Target, an EfeO-type cupredoxin-like domain-containing protein from a Pseudomonadota bacterium: MKRGKIYMVLASSLYLAACGAGEDGFVEPTGNRLAEISAIVEAVDWSNAEERTVVLDEFNFTPANLTFKINQPYELTLSNGGGVGHNFVSSAFFDSIAVKGLVFADGEVNLPLLESVALETGESKILIFVPLTAGTFPLVCDQPLHETFGMEGMITIE
Starting binder, a 71-residue minibinder: GIVDELEREMEAFVDRYPDASPEEFDEAFERIAKRLLKNVPPSEQQRFKKLFMALYERLKREHERRRRRRQ

Structure prediction before any mutation:
């Protein structure tokens, strides 16, 4: 039981040519973005968070269409039930939410700035967030051929 | 069948374009795969997509190995 390690938000992605999932897509903060996100997260009543699940496999997000409400906090479990790595990629969606944390089997990243989440076979991660901006955002897996074979969806904040 | 046909077309592609970038290789594979899948019944789509992925991984490794030796 060694849960609760906090990883640095500013970790740069190491380029990998591996066949599995990539790495989580962390974004460099600009201006006072981290301070803004921290203040928003501190103001949220996380006891009201709704639980949601998306399963990734070859070649689907299930469900493929996700809807979230502005200012409603969520705990979204992303689970890879497939035989290869998959990525949950939606930079515009991530720009429209405040992320409290990304929880994985042996740790957590606090207040991460993301554009994607990577999941190896059998891996699950929990995205803890509150939506800030209404919109409709594309969702894809960016592993080679996966989008072409139908691994895409849509995220709506309303 | 269509797996052998995809392999033959990709072999012709890399013979013609031995220095194709990873992106150009992927674009070619995707274009040919989509065309060949058009006539596959819905109940067989998943099976052939998985077969195409296995072929893709093998051919991509061979292409990258050949590119490294030419450089």
């Amino acid at each position: 039981m060694k849960r609760g390690k906090i990883y640095m938000v500013l970790a740069s992605s190491l380029y990998l040519a591996a066949c599995g999932a990539g790495e989580d897509g962390f974004v460099e903060p600009t201006g006072n973005r981290l301070a803004e996100i921290s203040a928003i997260v501190e103001a949220v009543d996380w006891s009201n968070a709704e639980e949601r699940t998306v399963v990734l496999d070859e070649f689907n997000f299930t469900p493929a269409n996700l809807t979230f409400k502005i200012n409603q906090p969520y705990e979204l479990t992303l689970s890879n039930g497939g035989g290869v790595g998959h990525n949950f990629v939606s930079s515009a969606f991530f720009d429209s939410i405040a992320v409290k944390g990304l929880v994985f089997a042996d740790g957590e990243v606090n207040l991460p700035l993301l554009e994607s989440v990577a999941l190896e076979t059998g891996e699950s991660k929990i995205l803890i967030f509150v939506p800030l901006t209404a919109g409709t955002f594309p969702l894809v897996c960016d592993q080679p051929l996966h989008e072409t074979f139908g691994m895409e969806g849509m995220i709506t904040i309303e | 069948g269509i797996v052998d046909e995809l392999e033959r077309e990709m072999e012709a592609f890399v013979d013609r374009y031995p220095d194709a970038s990873p992106e150009e290789f992927d674009e070619a594979f995707e274009r040919i795969a989509k065309r060949l899948l058009k006539n596959v019944p819905p109940s067989e789509q998943q099976r052939f997509k998985k077969l195409f992925m296995a072929l893709y991984e093998r051919l991509k490794r061979e292409h990258e190995r050949r590119r490294r030796r030419r450089q």

The site on the target is a compact patch. Loop residues Glu58 and Phe59 lie on one side, loop residues Pro144 and Leu145 on another, and His146, Thr148 and Phe149 follow in a helix. It is a mostly greasy surface with a few polar openings: a histidine, a threonine, and stretches of backbone that can still form hydrogen bonds.

The binder meets this patch with its helices 2 and 3. From helix 2, Phe29 sits against Leu145, Glu30 against Leu145 and Thr148, Lys34 against Thr148, and Ala33 and Leu37 against Phe149. From helix 3, Met53 covers Phe59, Leu145, His146 and Phe149, Phe52 leans on Phe149, and Tyr56 rests on Pro144 and Leu145. Gln46 hydrogen-bonds to the backbone of Glu58, and Lys49 touches Phe59 and Phe149 while hydrogen-bonding to the backbone of Phe149.

Everything here, structures and outcomes alike, is a computed prediction; no binding has been measured. Each trial mutates the incumbent, meaning the best design so far, and a variant takes over only if it is predicted to bind better.

Trial 1 is Lys49Leu, on helix 3. It is predicted to bind far worse, so the starting design remains the incumbent. Lysine at this position touches target Phe59 and Phe149 and also hydrogen-bonds to the backbone of Phe149. With leucine, the model finds no dependable placement for the binder, so there are no new contacts to read. A likely reason is that leucine, though comfortable beside phenylalanine, has no polar group to replace the lost hydrogen bond.

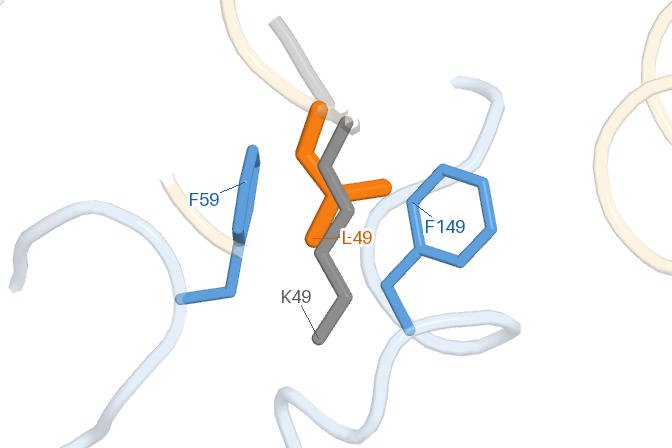
Lys49Leu beside target residues Phe59 and Phe149, with the old side chain in gray, the new one in orange and the target in blue. Dashes in these pictures mark polar contacts in a single prediction; only those that persist from model to model count as bonds in the text.

Trial 2 is Ala33Tyr, on helix 2. Computed binding goes down sharply, and the incumbent stays. Alanine is a small residue lying directly against target Phe149. Tyrosine adds a large aromatic ring at that point, and the predicted complex loses its reliable arrangement. Size is the probable problem: where an alanine already touches the target, there may be no room for a ring.

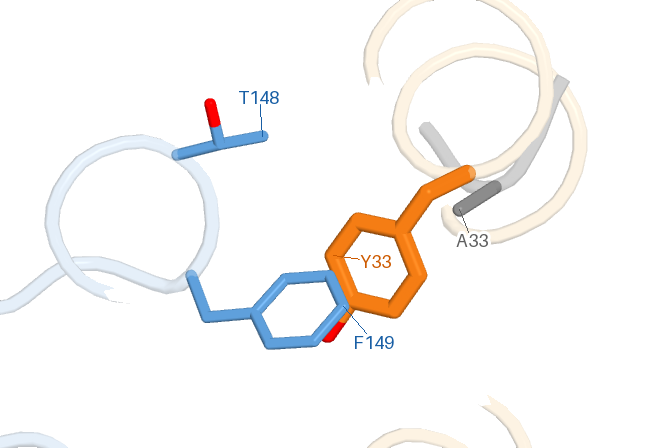
Ala33Tyr near target residues Thr148 and Phe149, with the variant laid onto the earlier design's pose.

Trial 3 is Tyr56Arg, on helix 3. The mutation is predicted to be severely damaging and is not kept. Tyrosine rests on target Pro144 and Leu145; arginine keeps the proline but loses the leucine. Binder Glu30 picks up a hydrogen bond to Thr148, which evidently does not compensate. Arginine's charge probably suits this greasy corner less well than an aromatic ring does.

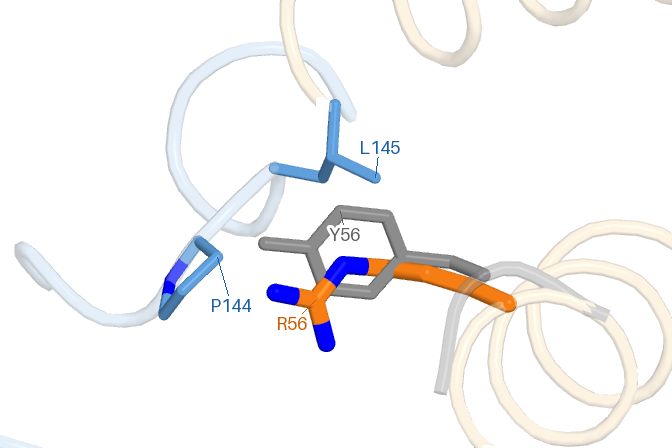
Tyr56Arg beside target residues Pro144 and Leu145.

Trial 4 is Met53Gln, in the middle of the helix 3 contact surface. Computed binding goes up, and this variant becomes the incumbent. Methionine spreads over target Phe59, Leu145, His146 and Phe149, while glutamine instead makes a hydrogen bond to His146. Nearby, Glu30 gains a hydrogen bond to the backbone of Leu145, and Lys50 comes to rest against Glu58. Glutamine is about as long as methionine but polar, so it can plausibly partner the histidine without needing extra space.

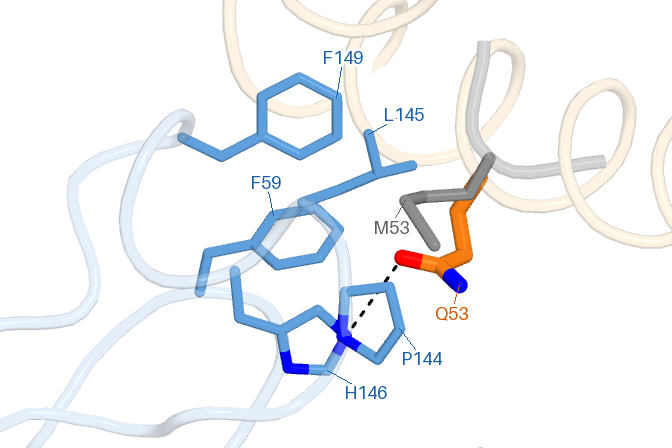
Met53Gln among target residues Phe59, Pro144, Leu145, His146 and Phe149.

Trial 5 is Phe29Ala, on helix 2. It is predicted to be advantageous and is carried forward, so the incumbent now holds Gln53 and Ala29. The phenylalanine sat against target Leu145, which alanine only grazes. Other binder residues shift: Asp26 reaches Pro144, Lys34 rests on Thr148, and Glu30 trades its packing against Thr148 for a hydrogen bond to it, while Lys50 lets go of Glu58. Perhaps the smaller side chain lets its neighbors settle better.

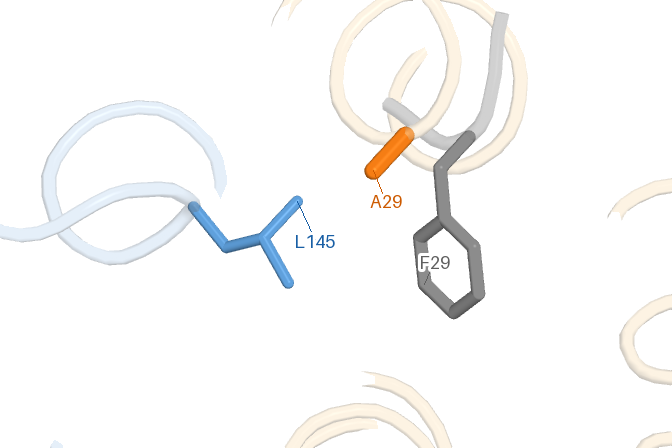
Phe29Ala beside target residue Leu145.

Trial 6 combines Glu30Trp on helix 2 with Tyr56Phe on helix 3. The pair is predicted to bind far worse, and the incumbent stands. Glu30 currently hydrogen-bonds to the backbone of Leu145 and to Thr148, and also lies against Leu145; Tyr56 covers Pro144 and Leu145. The double mutant has no trustworthy predicted pose. Tryptophan is bulky and cannot carry glutamate's negative charge, but the trial does not show which mutation does the harm.

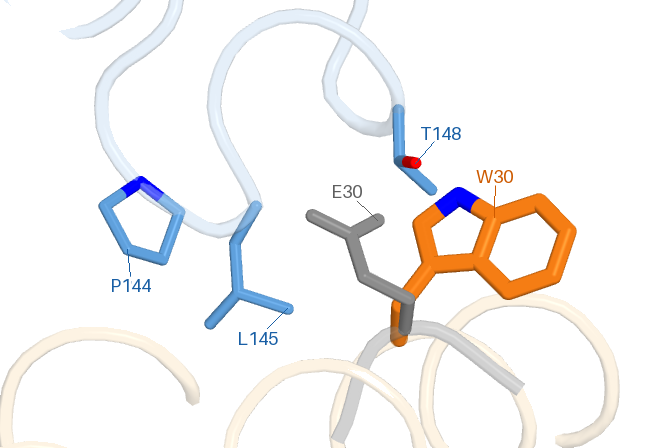
Glu30Trp near target residues Pro144, Leu145 and Thr148, with the variant laid onto the earlier design's pose.

Trial 7 is Glu30Gly, at the same helix 2 position but on its own. Computed binding falls steeply, and the mutation is dropped. Both of glutamate's hydrogen bonds vanish, leaving glycine with only marginal contact to target Leu145 and Thr148. The loss spreads: Lys34 leaves Thr148, Phe52 leaves Leu145, and Gln53 leaves Phe59. Glycine has no side chain with which to replace any of glutamate's interactions, which probably accounts for much of the drop.

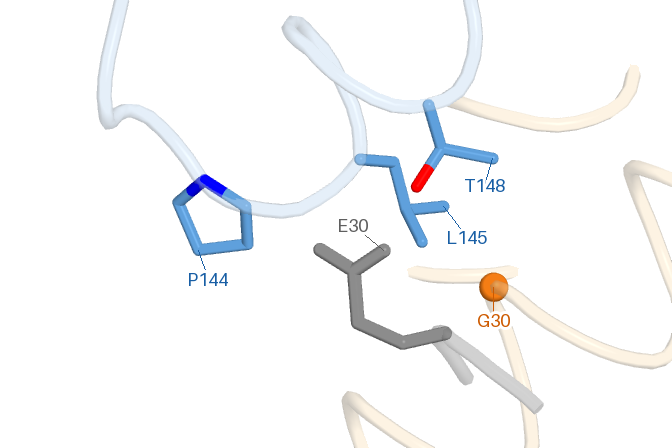
Glu30Gly near target residues Pro144, Leu145 and Thr148.

Trial 8 is Lys34Asp, one turn further along helix 2. It is predicted to be tolerated, with binding about the same, so the incumbent is retained. Lysine rests against target Thr148, and the shorter aspartate hardly reaches it. Even a reversal of charge makes little difference here, which suggests that this contact contributes little to the predicted binding.

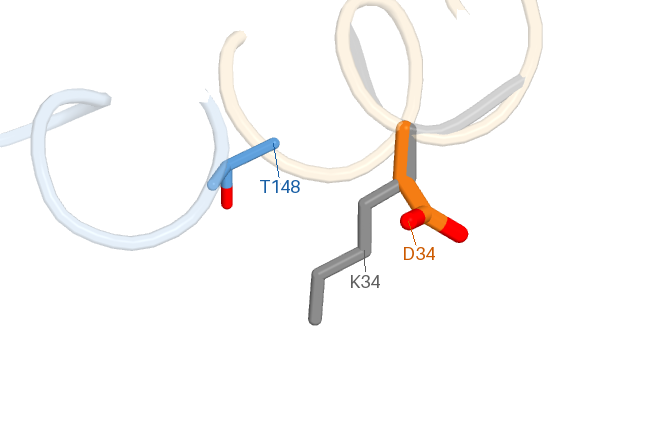
Lys34Asp beside target residue Thr148, with the old binder laid onto the new pose.

Trial 9 is Lys49Ile, returning to the helix 3 lysine. It is predicted to bind worse, and the incumbent holds. Isoleucine still touches target Phe59 and Phe149, but the hydrogen bond to the backbone of Phe149 is gone. Elsewhere, Glu30 loses its hydrogen bond to Thr148 and Phe52 its contact with Leu145. As with leucine, a greasy side chain can meet the phenylalanines but cannot supply the polar interaction, which is the likeliest cost.

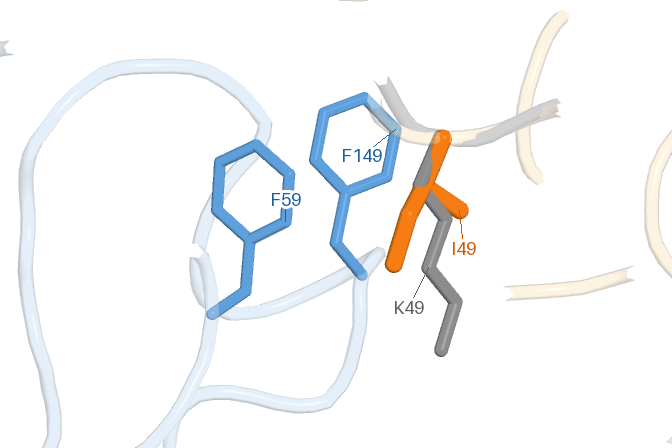
Lys49Ile beside target residues Phe59 and Phe149, with the old binder laid onto the new pose.

Trial 10 pairs Ala29Glu with Ala33Lys, both on helix 2. Together they are predicted to be strongly damaging, and neither is kept. In the incumbent, Ala29 skims target Leu145, and Ala33 lies close to Leu145, Thr148 and Phe149 with only light contact. The variant has no pose worth interpreting. Both mutations put a longer, charged side chain where a small one sat near a greasy surface, a plausible source of trouble, though their separate effects remain unknown.

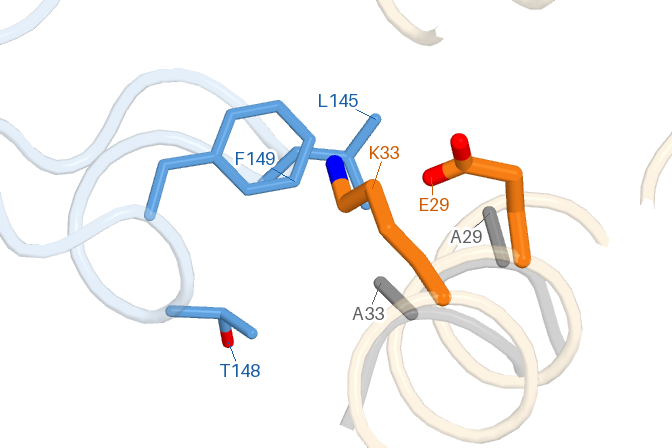
Ala33Lys and Ala29Glu near target residues Leu145, Thr148 and Phe149, with the variant laid onto the earlier design's pose.

Trial 11 joins Lys34Tyr on helix 2 to Phe52Trp on helix 3. Computed binding drops a long way, and the incumbent is unchanged. Yet the listed contacts survive: position 34 still rests on target Thr148, and position 52 still covers Leu145 and Phe149. The contacts therefore do not explain the result. Both new side chains are larger than the old ones, so crowding is possible, but nothing here separates the two.

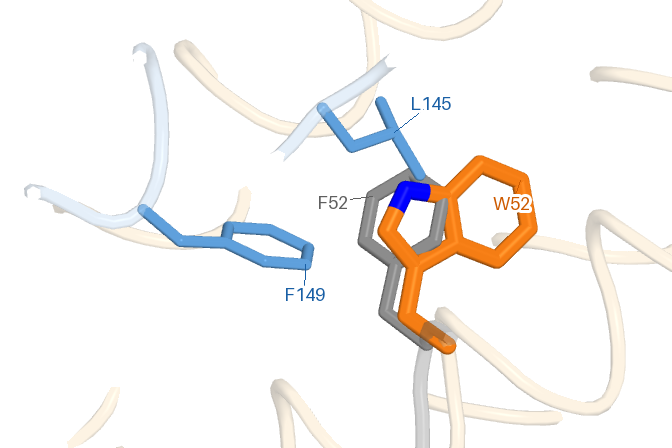
Phe52Trp beside target residues Leu145 and Phe149.

Trial 12 is Glu30Tyr, on helix 2. The prediction is much worse binding, so glutamate stays. Tyrosine does touch target Pro144 and Leu145, but both of glutamate's hydrogen bonds disappear. Gln53 also loses its contact with Phe59 and its hydrogen bond to His146. Added aromatic surface does not seem to make up for the missing polar interactions.

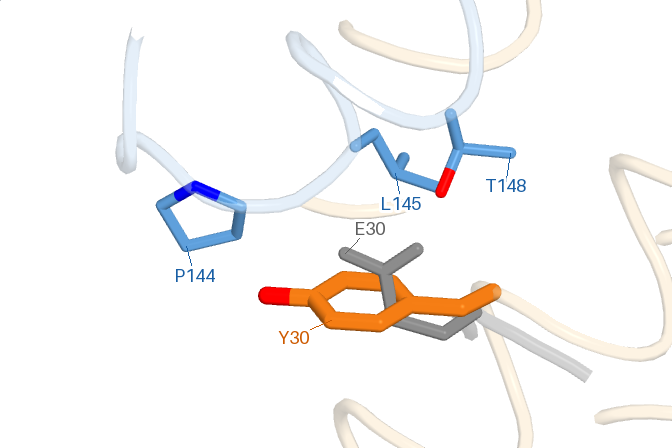
Glu30Tyr near target residues Pro144, Leu145 and Thr148.

Trial 13 brings together Ala29Glu on helix 2 and Lys49Phe on helix 3. The combination is predicted to bind far worse and is set aside. Ala29 makes only slight contact with target Leu145, whereas Lys49 touches Phe59 and Phe149 and hydrogen-bonds to the backbone of Phe149. No credible pose emerges for the variant. Phenylalanine cannot replace lysine's side-chain hydrogen bond, but the added glutamate may matter too.

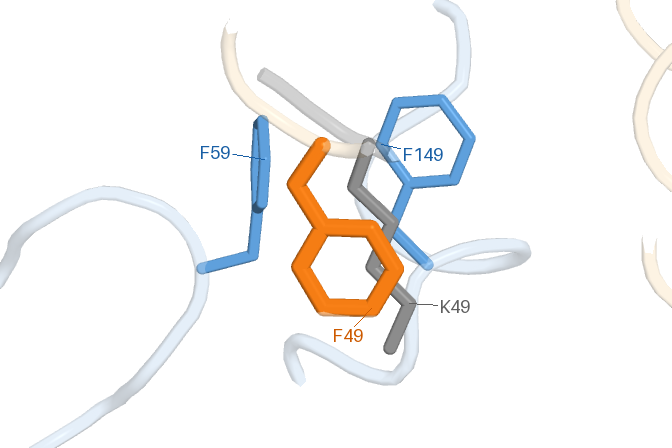
Lys49Phe beside target residues Phe59 and Phe149, with the variant laid onto the earlier design's pose.

Trial 14 is Glu30Ala, on helix 2. It is predicted to bind worse, and the incumbent keeps its glutamate. Alanine rests against target Thr148 but makes neither of the hydrogen bonds. Lys34 also loses Thr148, and Phe52 loses Leu145. Alanine is small and nonpolar, so the missing polar interactions are again the simplest explanation.

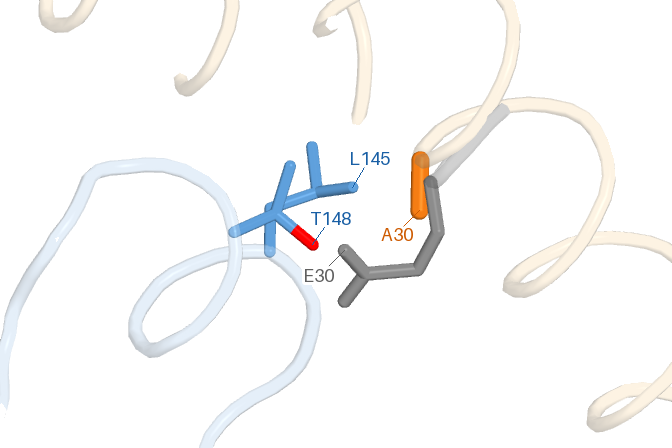
Glu30Ala beside target residues Leu145 and Thr148, with the old binder laid onto the new pose.

Trial 15 couples Phe52Arg with Glu57Ser, both on helix 3. The pair is predicted to be highly damaging, and the incumbent survives. Phe52 covers target Leu145 and Phe149, while Glu57 comes only just within reach of Val84. The variant's placement is too uncertain to read. Putting a charged arginine against greasy residues is a reasonable suspect, but the serine change is not tested separately.

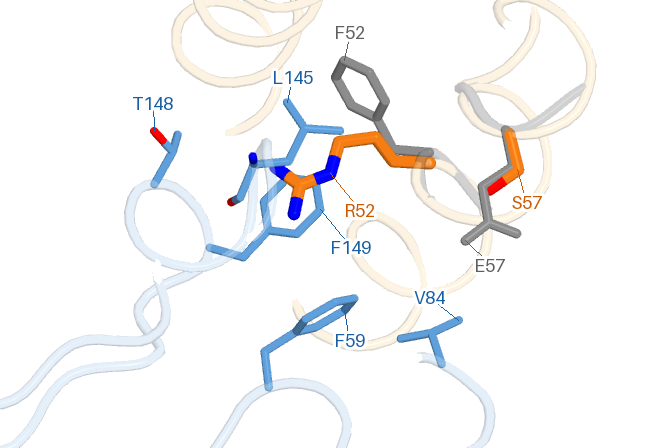
Phe52Arg and Glu57Ser near target residues Phe59, Val84, Leu145, Thr148 and Phe149, with the variant laid onto the earlier design's pose.

Trial 16 is Leu37Ser, near the end of the helix 2 contact surface. Computed binding goes down, and leucine is retained. Leucine lies against target Phe149, while serine makes no lasting contact with the target. Ala33 moves onto Phe149 but does not rescue the prediction. A small polar side chain is probably a poor substitute for a greasy one beside a phenylalanine.

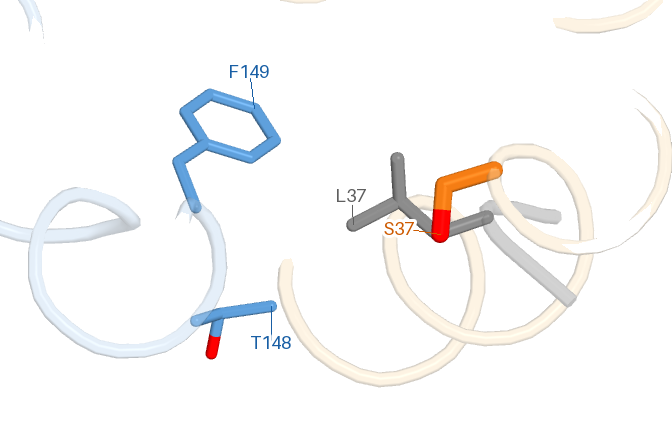
Leu37Ser near target residues Thr148 and Phe149.

Trial 17 combines Lys50Leu and Phe52Gly, both on helix 3. The pair is predicted to bind better and becomes the new incumbent. Lys50 had only brushed target Glu58 and Phe59; Leu50 now sits against Glu58. Phe52 had covered Leu145 and Phe149, and Gly52 scarcely meets Leu145. Leu37 also loses its contact with Phe149. The contacts do not clearly explain the gain, and the two mutations cannot be credited separately.

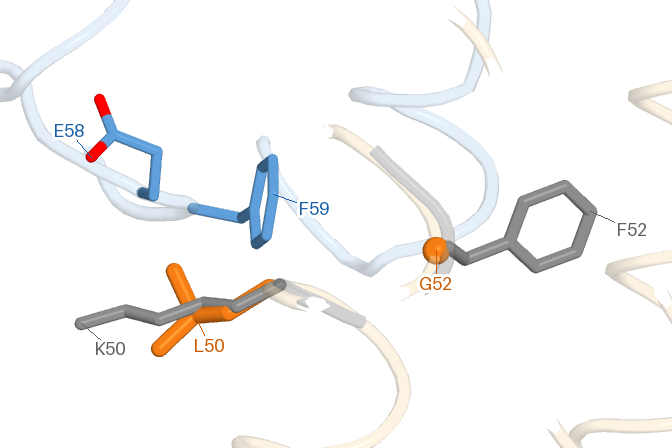
Lys50Leu and Phe52Gly near target residues Glu58 and Phe59, with the old binder laid onto the new pose.

That last variant is the best design overall. It carries Phe29Ala, Lys50Leu, Phe52Gly and Met53Gln, and is predicted to bind far better than the starting design, with a confidently modelled interface.

Final design: GIVDELEREMEAFVDRYPDASPEEFDEAAERIAKRLLKNVPPSEQQRFKLLGQALYERLKREHERRRRRRQ

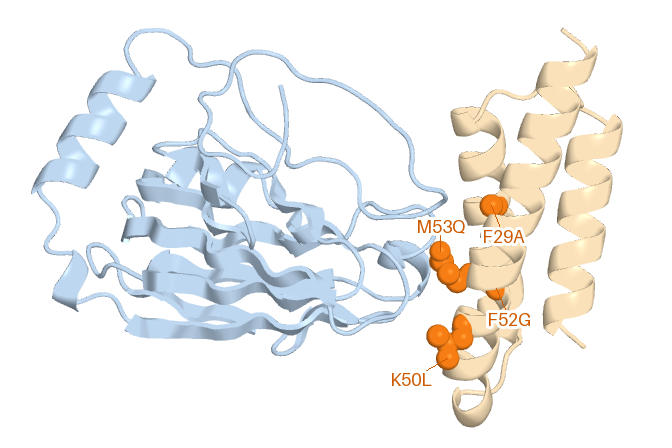
The whole final complex, with the target in pale blue, the binder in pale orange and the side chains that differ from the start as orange spheres.

What the predictions favor for this target is a binder that combines close fit with a few well-placed polar side chains. Position 30 is the clearest case. Its glutamate hydrogen-bonds to Thr148 and to the backbone of Leu145, and alanine, glycine and tyrosine are each predicted to be worse. Position 49 favors lysine, which touches Phe59 and Phe149 while hydrogen-bonding to the backbone of Phe149; leucine and isoleucine both lower computed binding. At position 53, glutamine's hydrogen bond to His146 goes with a better prediction than methionine's broad greasy contact.

Fit matters as much. Position 33 favors a small alanine near Phe149, since tyrosine is strongly damaging there. Position 29 favors alanine over phenylalanine, although phenylalanine touches more of Leu145. Position 56 favors tyrosine over arginine against Pro144 and Leu145; phenylalanine was tried there only alongside a change at position 30, so it remains unjudged. Leucine is favored over serine at position 37, even though its contact with Phe149 is absent from the final model. Position 34 is more forgiving, with lysine and aspartate predicted to be about equal.

Some lessons stay tentative. Leu50 and Gly52 help as a pair, and the gain cannot be divided between them. Tryptophan and arginine at position 52 appear only in damaging pairs, as does glutamate at position 29. Gln46, which hydrogen-bonds to the backbone of Glu58, and Asp26, which rests on Pro144, are part of the final interface but were never varied.

The predictions advise against trading Glu30 or Lys49 for greasy side chains, crowding position 33, or placing arginine at position 56. They also warn against judging a mutation by the amount of surface it covers: Met53Gln and Phe29Ala both give up greasy contact, and both are predicted to improve binding.